A glutamate projects from a helix of the target, glutamyl-tRNA amidotransferase from Aeromonas, in a site that also holds a proline, a phenylalanine and a pair of helical glycines. The starting design, a 92-residue minibinder, meets this surface with its first and fourth helices. All structures and binding effects described here are predicted by computation, not measured.

Target sequence: MTELSLLARIKADLLTARKARQANVVSVLNPLVAEASAPGFNDGKRESTDAEVVKVINGFISGIDLCIEKSGGKANESQEFELSLLKQYLPELMPHEELNGIIDGIISKGGYSKISDMKSIMSDLSVHAGRFDGKAAGELVKKKLLGNK

Starting binder sequence: SEEEKKEKLIDKFFKLLTKFKQNDDFSKEEYKEFLKVMIKLQKAFGVLTKKDKKKVKKQLKNVEKGNIEGAPDIIRYLGRRALYRLKKKLEQ

Predicted complex (target, then binder):
């Protein structure tokens, strides 16, 4: 096994930052590890999955975005550093054409045709969680379902 | 009112967080205020953990003894966790 879990990568980076005395990195990764570890620990003391860790990372990003909004909408240097650091752990999004094809495949395979099928389609799509923008995917699915009539 | 109290705590939290950006020059009084707001905020939203409660109370005792060593790191750690939990709660 040559690949580390996302949580293991973040923990390793935290250790590296502590040894290098990079206080600005430690200050972000330390609370991140604490929150990212909780989903798996609270569910039978297992390791959190990559999808669970991505949710926590996006939660931290959303919190920083809220601070930016409350401060007049312009990120300062500290916030830009924090966002850049957090985003490096997010998986690269799949190309739009790949996402489009996956959604088409799900719709065809499941026989989905109605907006009421949105929940099922998004559930099937969730096996790819972290590799697509959920808002963009939902809009694309909606467009396909409405355009099919 | 309970909602008015929550809004005041949120406003105070963001004001303190804004002051504490890259600034490591916290007064003893500012550090105490931050720690108190942190507990009140998380209690009001029902997200205060026993571990974080103990950490904040330990730090309040240290500050009363004049020990604020490591305060910037603790502020950043607790502030980021509180921000995350607040945002998550507001989205539910």
């Amino acid at each position: 096994m040559t690949e580390l879990s996302l949580l293991a990568r973040i923990k390793a980076d935290l250790l590296t930052a502590r040894k290098a005395r990079q206080a600005n990195v430690v200050s972000v990764l330390n609370p991140l590890v604490a929150e990212a570890s909780a989903p798996g620990f609270n569910d039978g003391k297992r390791e959190s999955t990559d999808a669970e860790v991505v949710k926590v990372i996006n939660g931290f990003i959303s919190g920083i975005d809220l601070c930016i909004e409350k401060s007049g909408g312009k990120a300062n240097e500290s916030q830009e550093f924090e966002l850049s650091l957090l985003k490096q752990y997010l998986p690269e999004l799949m190309p739009h054409e790949e996402l489009n094809g996956i959604i088409d495949g799900i719709i065809s395979k499941g026989g989905y045709s109605k907006i009421s099928d949105m929940k099922s389609i998004m559930s099937d799509l969730s096996v790819h969680a972290g590799r697509f923008d959920g808002k963009a995917a939902g809009e694309l699915v909606k467009k396909k379902l409405l355009g099919n009539k | 009112s309970e909602e008015e109290k929550k809004e005041k705590l949120i406003d105070k939290f963001f004001k303190l967080l804004t002051k504490f950006k890259q600034n490591d020059d916290f007064s003893k009084e500012e550090y105490k205020e931050f720690l108190k707001v942190m507990i009140k905020l998380q209690k009001a939203f029902g997200v205060l953990t026993k571990k974080d409660k103990k950490k904040v109370k330990k730090q309040l005792k240290n500050v009363e003894k004049g020990n604020i060593e490591g305060a910037p790191d603790i502020i950043r750690y607790l502030g980021r966790r509180a921000l995350y939990r607040l945002k998550k709660k507001l989205e539910q």

Each design is compared with the parent sequence, the best obtained up to that point. Mutations are always in the binder.

The first design changes Arg81 to His. In the fourth helix, this arginine lies against target Pro31 and Ala34 and forms a salt bridge with Glu35. The mutation appears to impair binding severely. No reliable complex emerges, possibly because the shorter, mostly neutral histidine cannot maintain the charge pair.

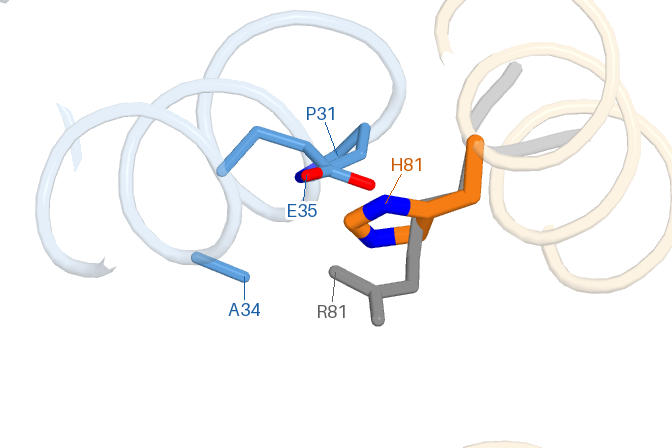
Arg81 to His beside target Pro31, Ala34 and Glu35, with the old side chain gray, the new one orange and target residues blue. Only one of the repeated predictions is pictured each time, with dashes for its possible hydrogen bonds; a bond that most other predictions lack is treated as absent in the text.

The next design combines Leu17 to His with Arg80 to Met. Leu17, in the first helix, grazes target Cys67, while Arg80 contacts target Ser27, Val28 and Pro31, hydrogen-bonds to the Ser27 backbone and pairs with Glu82. The predicted effect on binding is favorable, and this becomes the parent sequence. His17 remains peripheral, Met80 packs against target Pro31, Phe60 and Ile64, and binder Lys21 now touches target Glu82. Methionine plausibly suits that nonpolar patch, although neither mutation is tested alone.

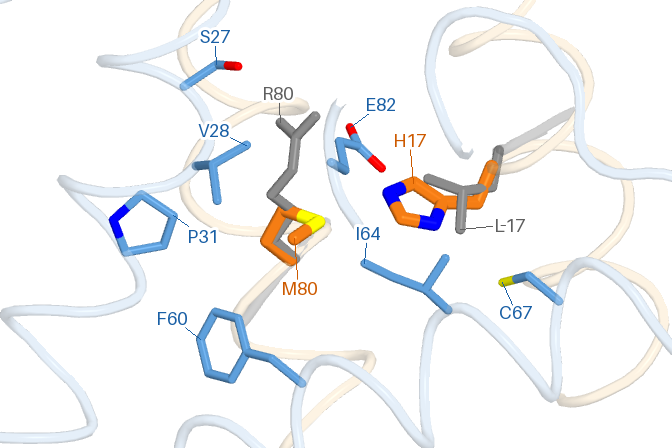
Arg80 to Met and Leu17 to His, with target Ser27, Val28, Pro31, Phe60, Ile64, Cys67 and Glu82.

Tyr77, which covers target Asn30, Pro31 and Ala34, is changed to Leu. This mutation is expected to lower affinity sharply. Leucine retains Asn30 and Pro31 but loses Ala34, suggesting that this stretch of helix needs the broad face of a ring.

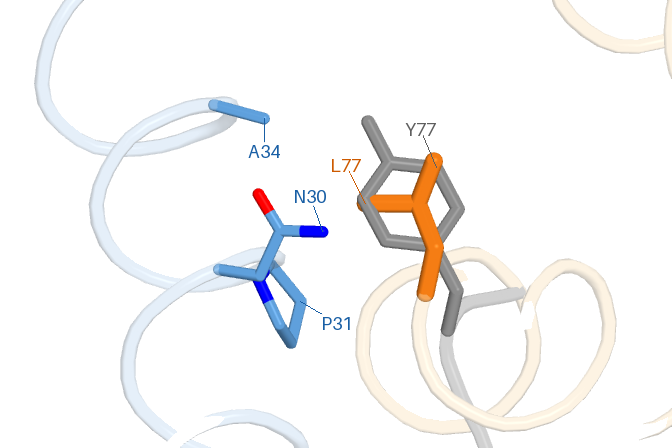
Tyr77 to Leu, with target Asn30, Pro31 and Ala34.

Another design changes Tyr84 to Thr, replacing a ring that rests on target Glu35, Val56, Gly59 and Phe60. Of the two, the parent sequence is predicted to be by far the better binder. The variant has no dependable docked position. Glycine leaves room on a helix surface, and threonine is probably too small to fill it.

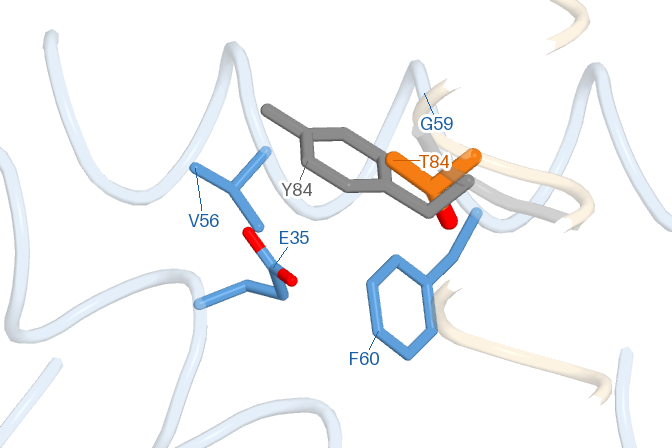
Tyr84 to Thr, with target Glu35, Val56, Gly59 and Phe60.

Met80, seated on target Pro31, Phe60 and Ile64, is then changed to Phe. The binder appears to match the parent sequence, which is retained. The ring adds target Ser27, Val28 and Glu82, but binder Lys21 and Leu83 lose their respective contacts with Glu82 and Ile64, so gains and losses may cancel.

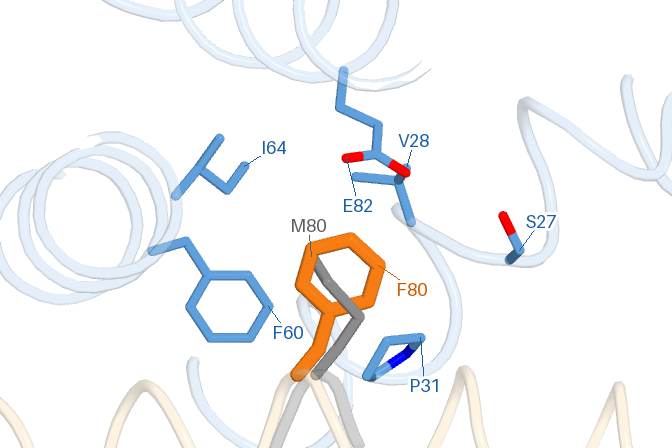
Met80 to Phe, with target Ser27, Val28, Pro31, Phe60, Ile64 and Glu82.

Lys87 to Leu replaces a side chain lying over target Ser62 and Gly63. This does essentially nothing to predicted binding, and methionine at 80 and lysine at 87 both stay. Leucine touches only Ser62, suggesting that the lysine's charge and its Gly63 contact are dispensable.

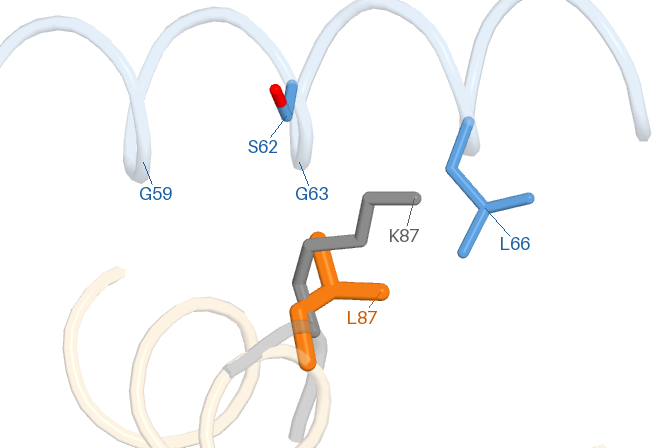
Lys87 to Leu, with target Gly59, Ser62, Gly63 and Leu66.

Tyr84 to Met is next paired with Arg85 to Asn. The tyrosine spans target Glu35, Val56, Gly59 and Phe60, and the arginine forms a salt bridge with Glu35. Together the mutations appear to weaken binding greatly. No trustworthy complex is obtained, and the loss of the ring cannot be separated here from the loss of the charge.

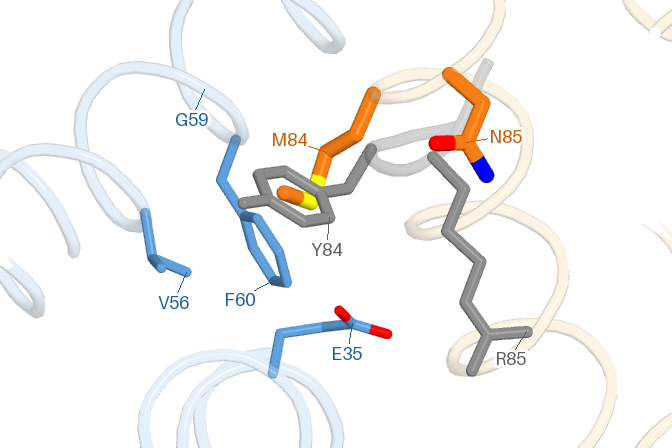
Tyr84 to Met and Arg85 to Asn, with target Glu35, Val56, Gly59 and Phe60.

A further design joins Arg76 to Ala with Leu83 to His. The arginine touches target Ser27, and the leucine sits on target Gly63, Ile64 and Cys67. The computed effect is strongly detrimental. Ala76 still meets Ser27, whereas His83 keeps only Cys67. A polar ring may fit this nonpolar surface poorly, but either mutation could contribute.

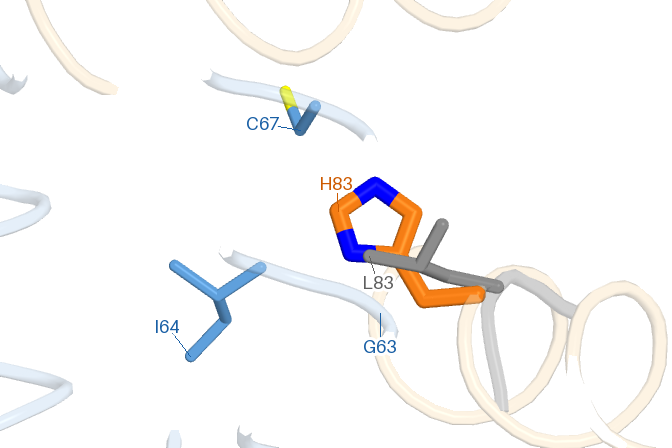
Leu83 to His, with target Gly63, Ile64 and Cys67.

Arg81 to Lys conserves the charge of the residue that contacts target Pro31 and Ala34 and pairs with Glu35. It is expected to lower affinity. Lysine still touches Pro31 and Glu35, but loses Ala34 and the salt bridge. Charge alone seems insufficient without arginine's reach and flat guanidinium group.

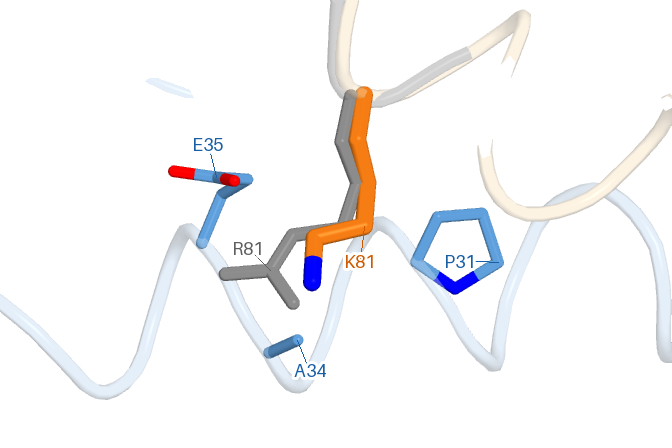
Arg81 to Lys, with target Pro31, Ala34 and Glu35.

Arg81 to Phe places an aromatic ring at the same position, opposite target Pro31, Ala34 and Glu35. The parent sequence is predicted to be much the better binder. The variant cannot be placed with confidence, consistent with a nonpolar ring offering the glutamate no partner.

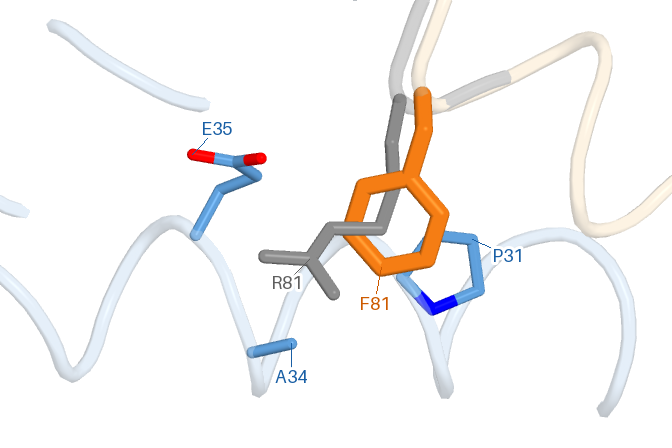
Arg81 to Phe, with target Pro31, Ala34 and Glu35.

Tyr84 to Met is now made alone, at the position facing target Glu35, Val56, Gly59 and Phe60. The binder appears to fall far short of the parent sequence. Methionine keeps Glu35, Gly59 and Phe60 but misses Val56. This mutation is thus damaging even with Arg85 intact, and, as with threonine, the likely deficit is the tyrosine's size and flat shape.

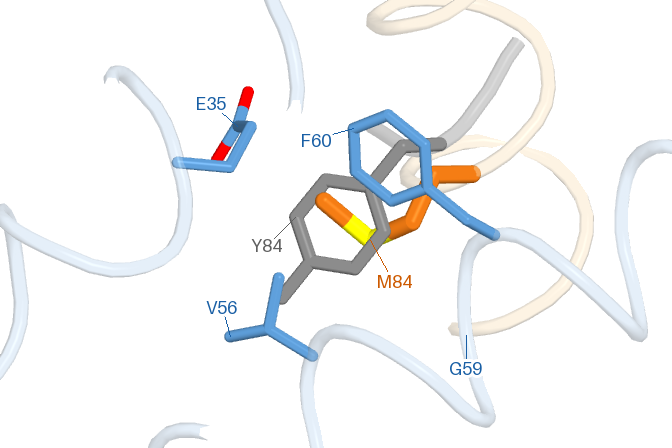
Tyr84 to Met, with target Glu35, Val56, Gly59 and Phe60.

Lys87 to Ala shortens the side chain over target Ser62 and Gly63. It improves predicted binding and is carried forward. Alanine still touches Ser62, and binder Glu91 gains a hydrogen bond to that serine. Since leucine brings no gain, small size probably matters more than removal of the charge, perhaps by letting the helix end settle against the target.

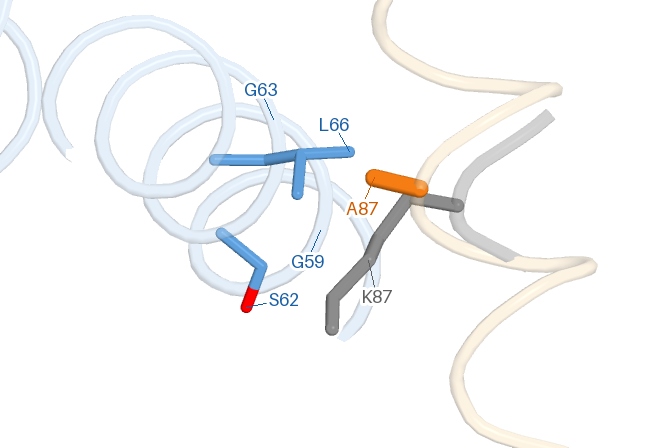
Lys87 to Ala, with target Gly59, Ser62, Gly63 and Leu66.

Gln22 to Asn alters a first-helix residue that brushes Asn76 in a target loop. It appears to have no real effect on binding and is not kept. Asparagine lightly touches target Asn76 and Ser78, and this edge of the interface seems to tolerate either amide.

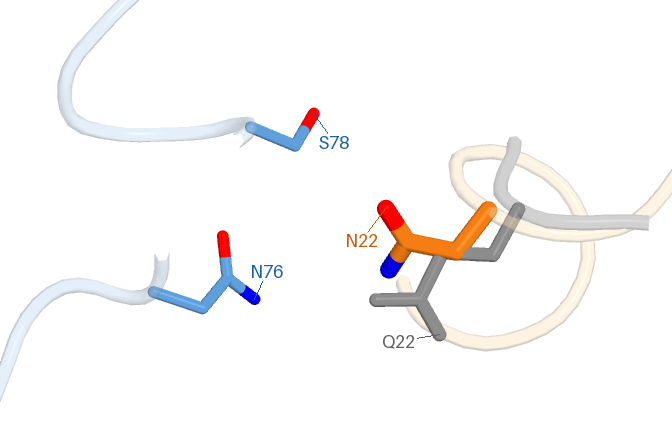
Gln22 to Asn, with target Asn76 and Ser78.

Leu83 to His is then combined with Ala87 to Ile. In the current parent sequence, the leucine contacts target Gly63 and Ile64, and the alanine contacts Ser62. The predicted effect is highly unfavorable. His83 meets Gly63 and Cys67, Ile87 spreads over Ser62, Gly63 and Leu66, and the hydrogen bond from binder Glu91 disappears. Both designs containing His83 fare badly, which casts suspicion on it, but added bulk at 87 may also contribute.

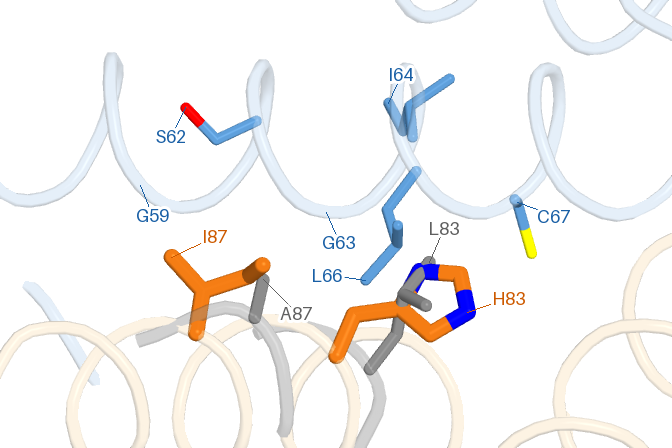
Leu83 to His and Ala87 to Ile, with target Gly59, Ser62, Gly63, Ile64, Leu66 and Cys67.

Arg81 to Asn replaces the residue that now touches target Pro31 and forms a salt bridge with Glu35. It is expected to reduce affinity substantially. Asparagine hardly reaches Glu35, and binder Tyr77 loses target Ala34. Like the other replacements here, it points to a need for arginine's combination of length, shape and charge.

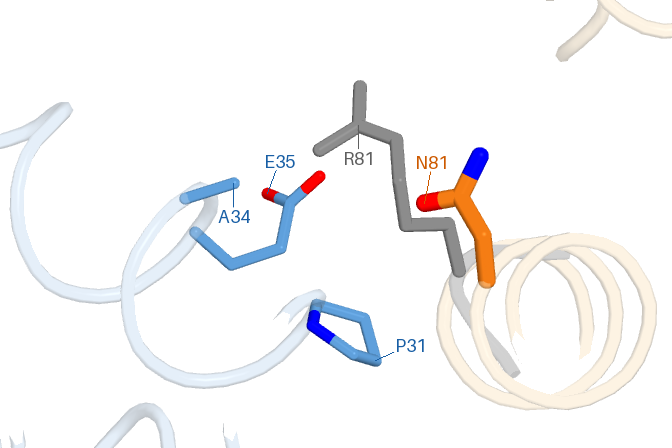
Arg81 to Asn, with target Pro31, Ala34 and Glu35.

Phe14 to Val trims a first-helix residue lying on target Leu66, Cys67 and Lys70. The variant is predicted to be the better binder and becomes the parent sequence. Valine keeps Cys67 and Lys70, while binder Leu86 takes over Leu66 and binder Leu83 trades Ile64 for Cys67. Binder Arg81 regains target Ala34, and binder Arg76 leaves Ser27. The smaller side chain may allow the helices to seat more comfortably.

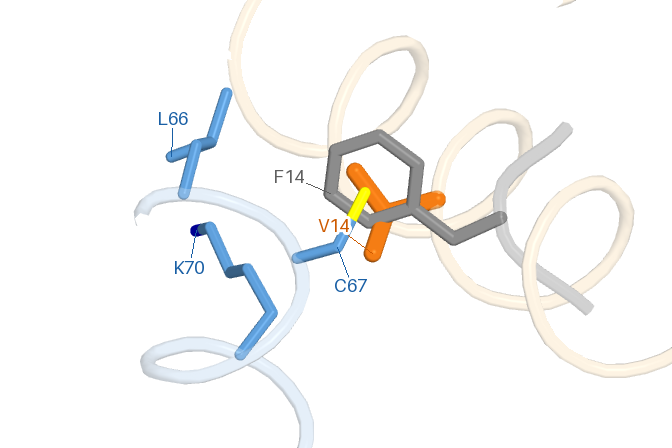
Phe14 to Val, with target Leu66, Cys67 and Lys70.

The best design overall carries Phe14 to Val, Leu17 to His, Arg80 to Met and Lys87 to Ala. It has a confidently modelled interface and is predicted to bind far better than the starting design.

Final binder sequence: SEEEKKEKLIDKFVKLHTKFKQNDDFSKEEYKEFLKVMIKLQKAFGVLTKKDKKKVKKQLKNVEKGNIEGAPDIIRYLGMRALYRLAKKLEQ

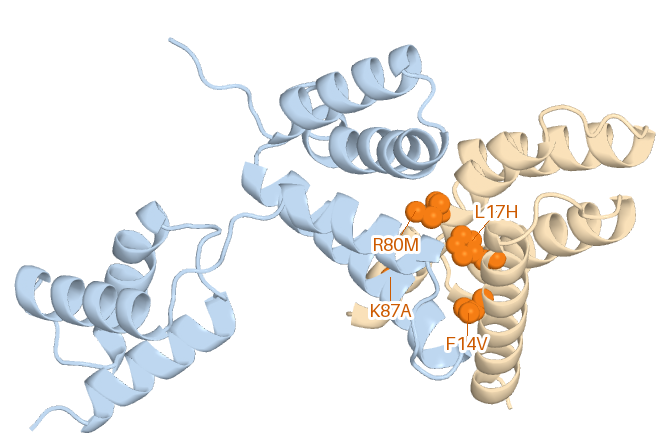
The final complex, with the target pale blue, the binder pale orange and side chains that differ from the start shown as orange spheres.

For this target, the predictions favor an interface carried by the binder's fourth helix: tyrosine at 77 over target Asn30, Pro31 and Ala34, arginine at 81 paired with target Glu35, and tyrosine at 84 over target Val56, Gly59 and Phe60. Every replacement tried at these positions lowers predicted binding, so smaller, nonaromatic substitutes for the tyrosines, and even lysine for the arginine, are best avoided. Position 80 accepts methionine or phenylalanine against target Pro31 and Phe60. Leucine is the safer choice at 83, although the evidence against histidine comes only from paired mutations. Smaller nonpolar residues are favored at 14 and 87, where bulk brings no predicted benefit. In the final model, binder Glu7 and Asp11 also pair with target Lys70, Lys21 with target Glu82 and Arg85 with target Glu35, but none of these salt bridges is tested by a single mutation.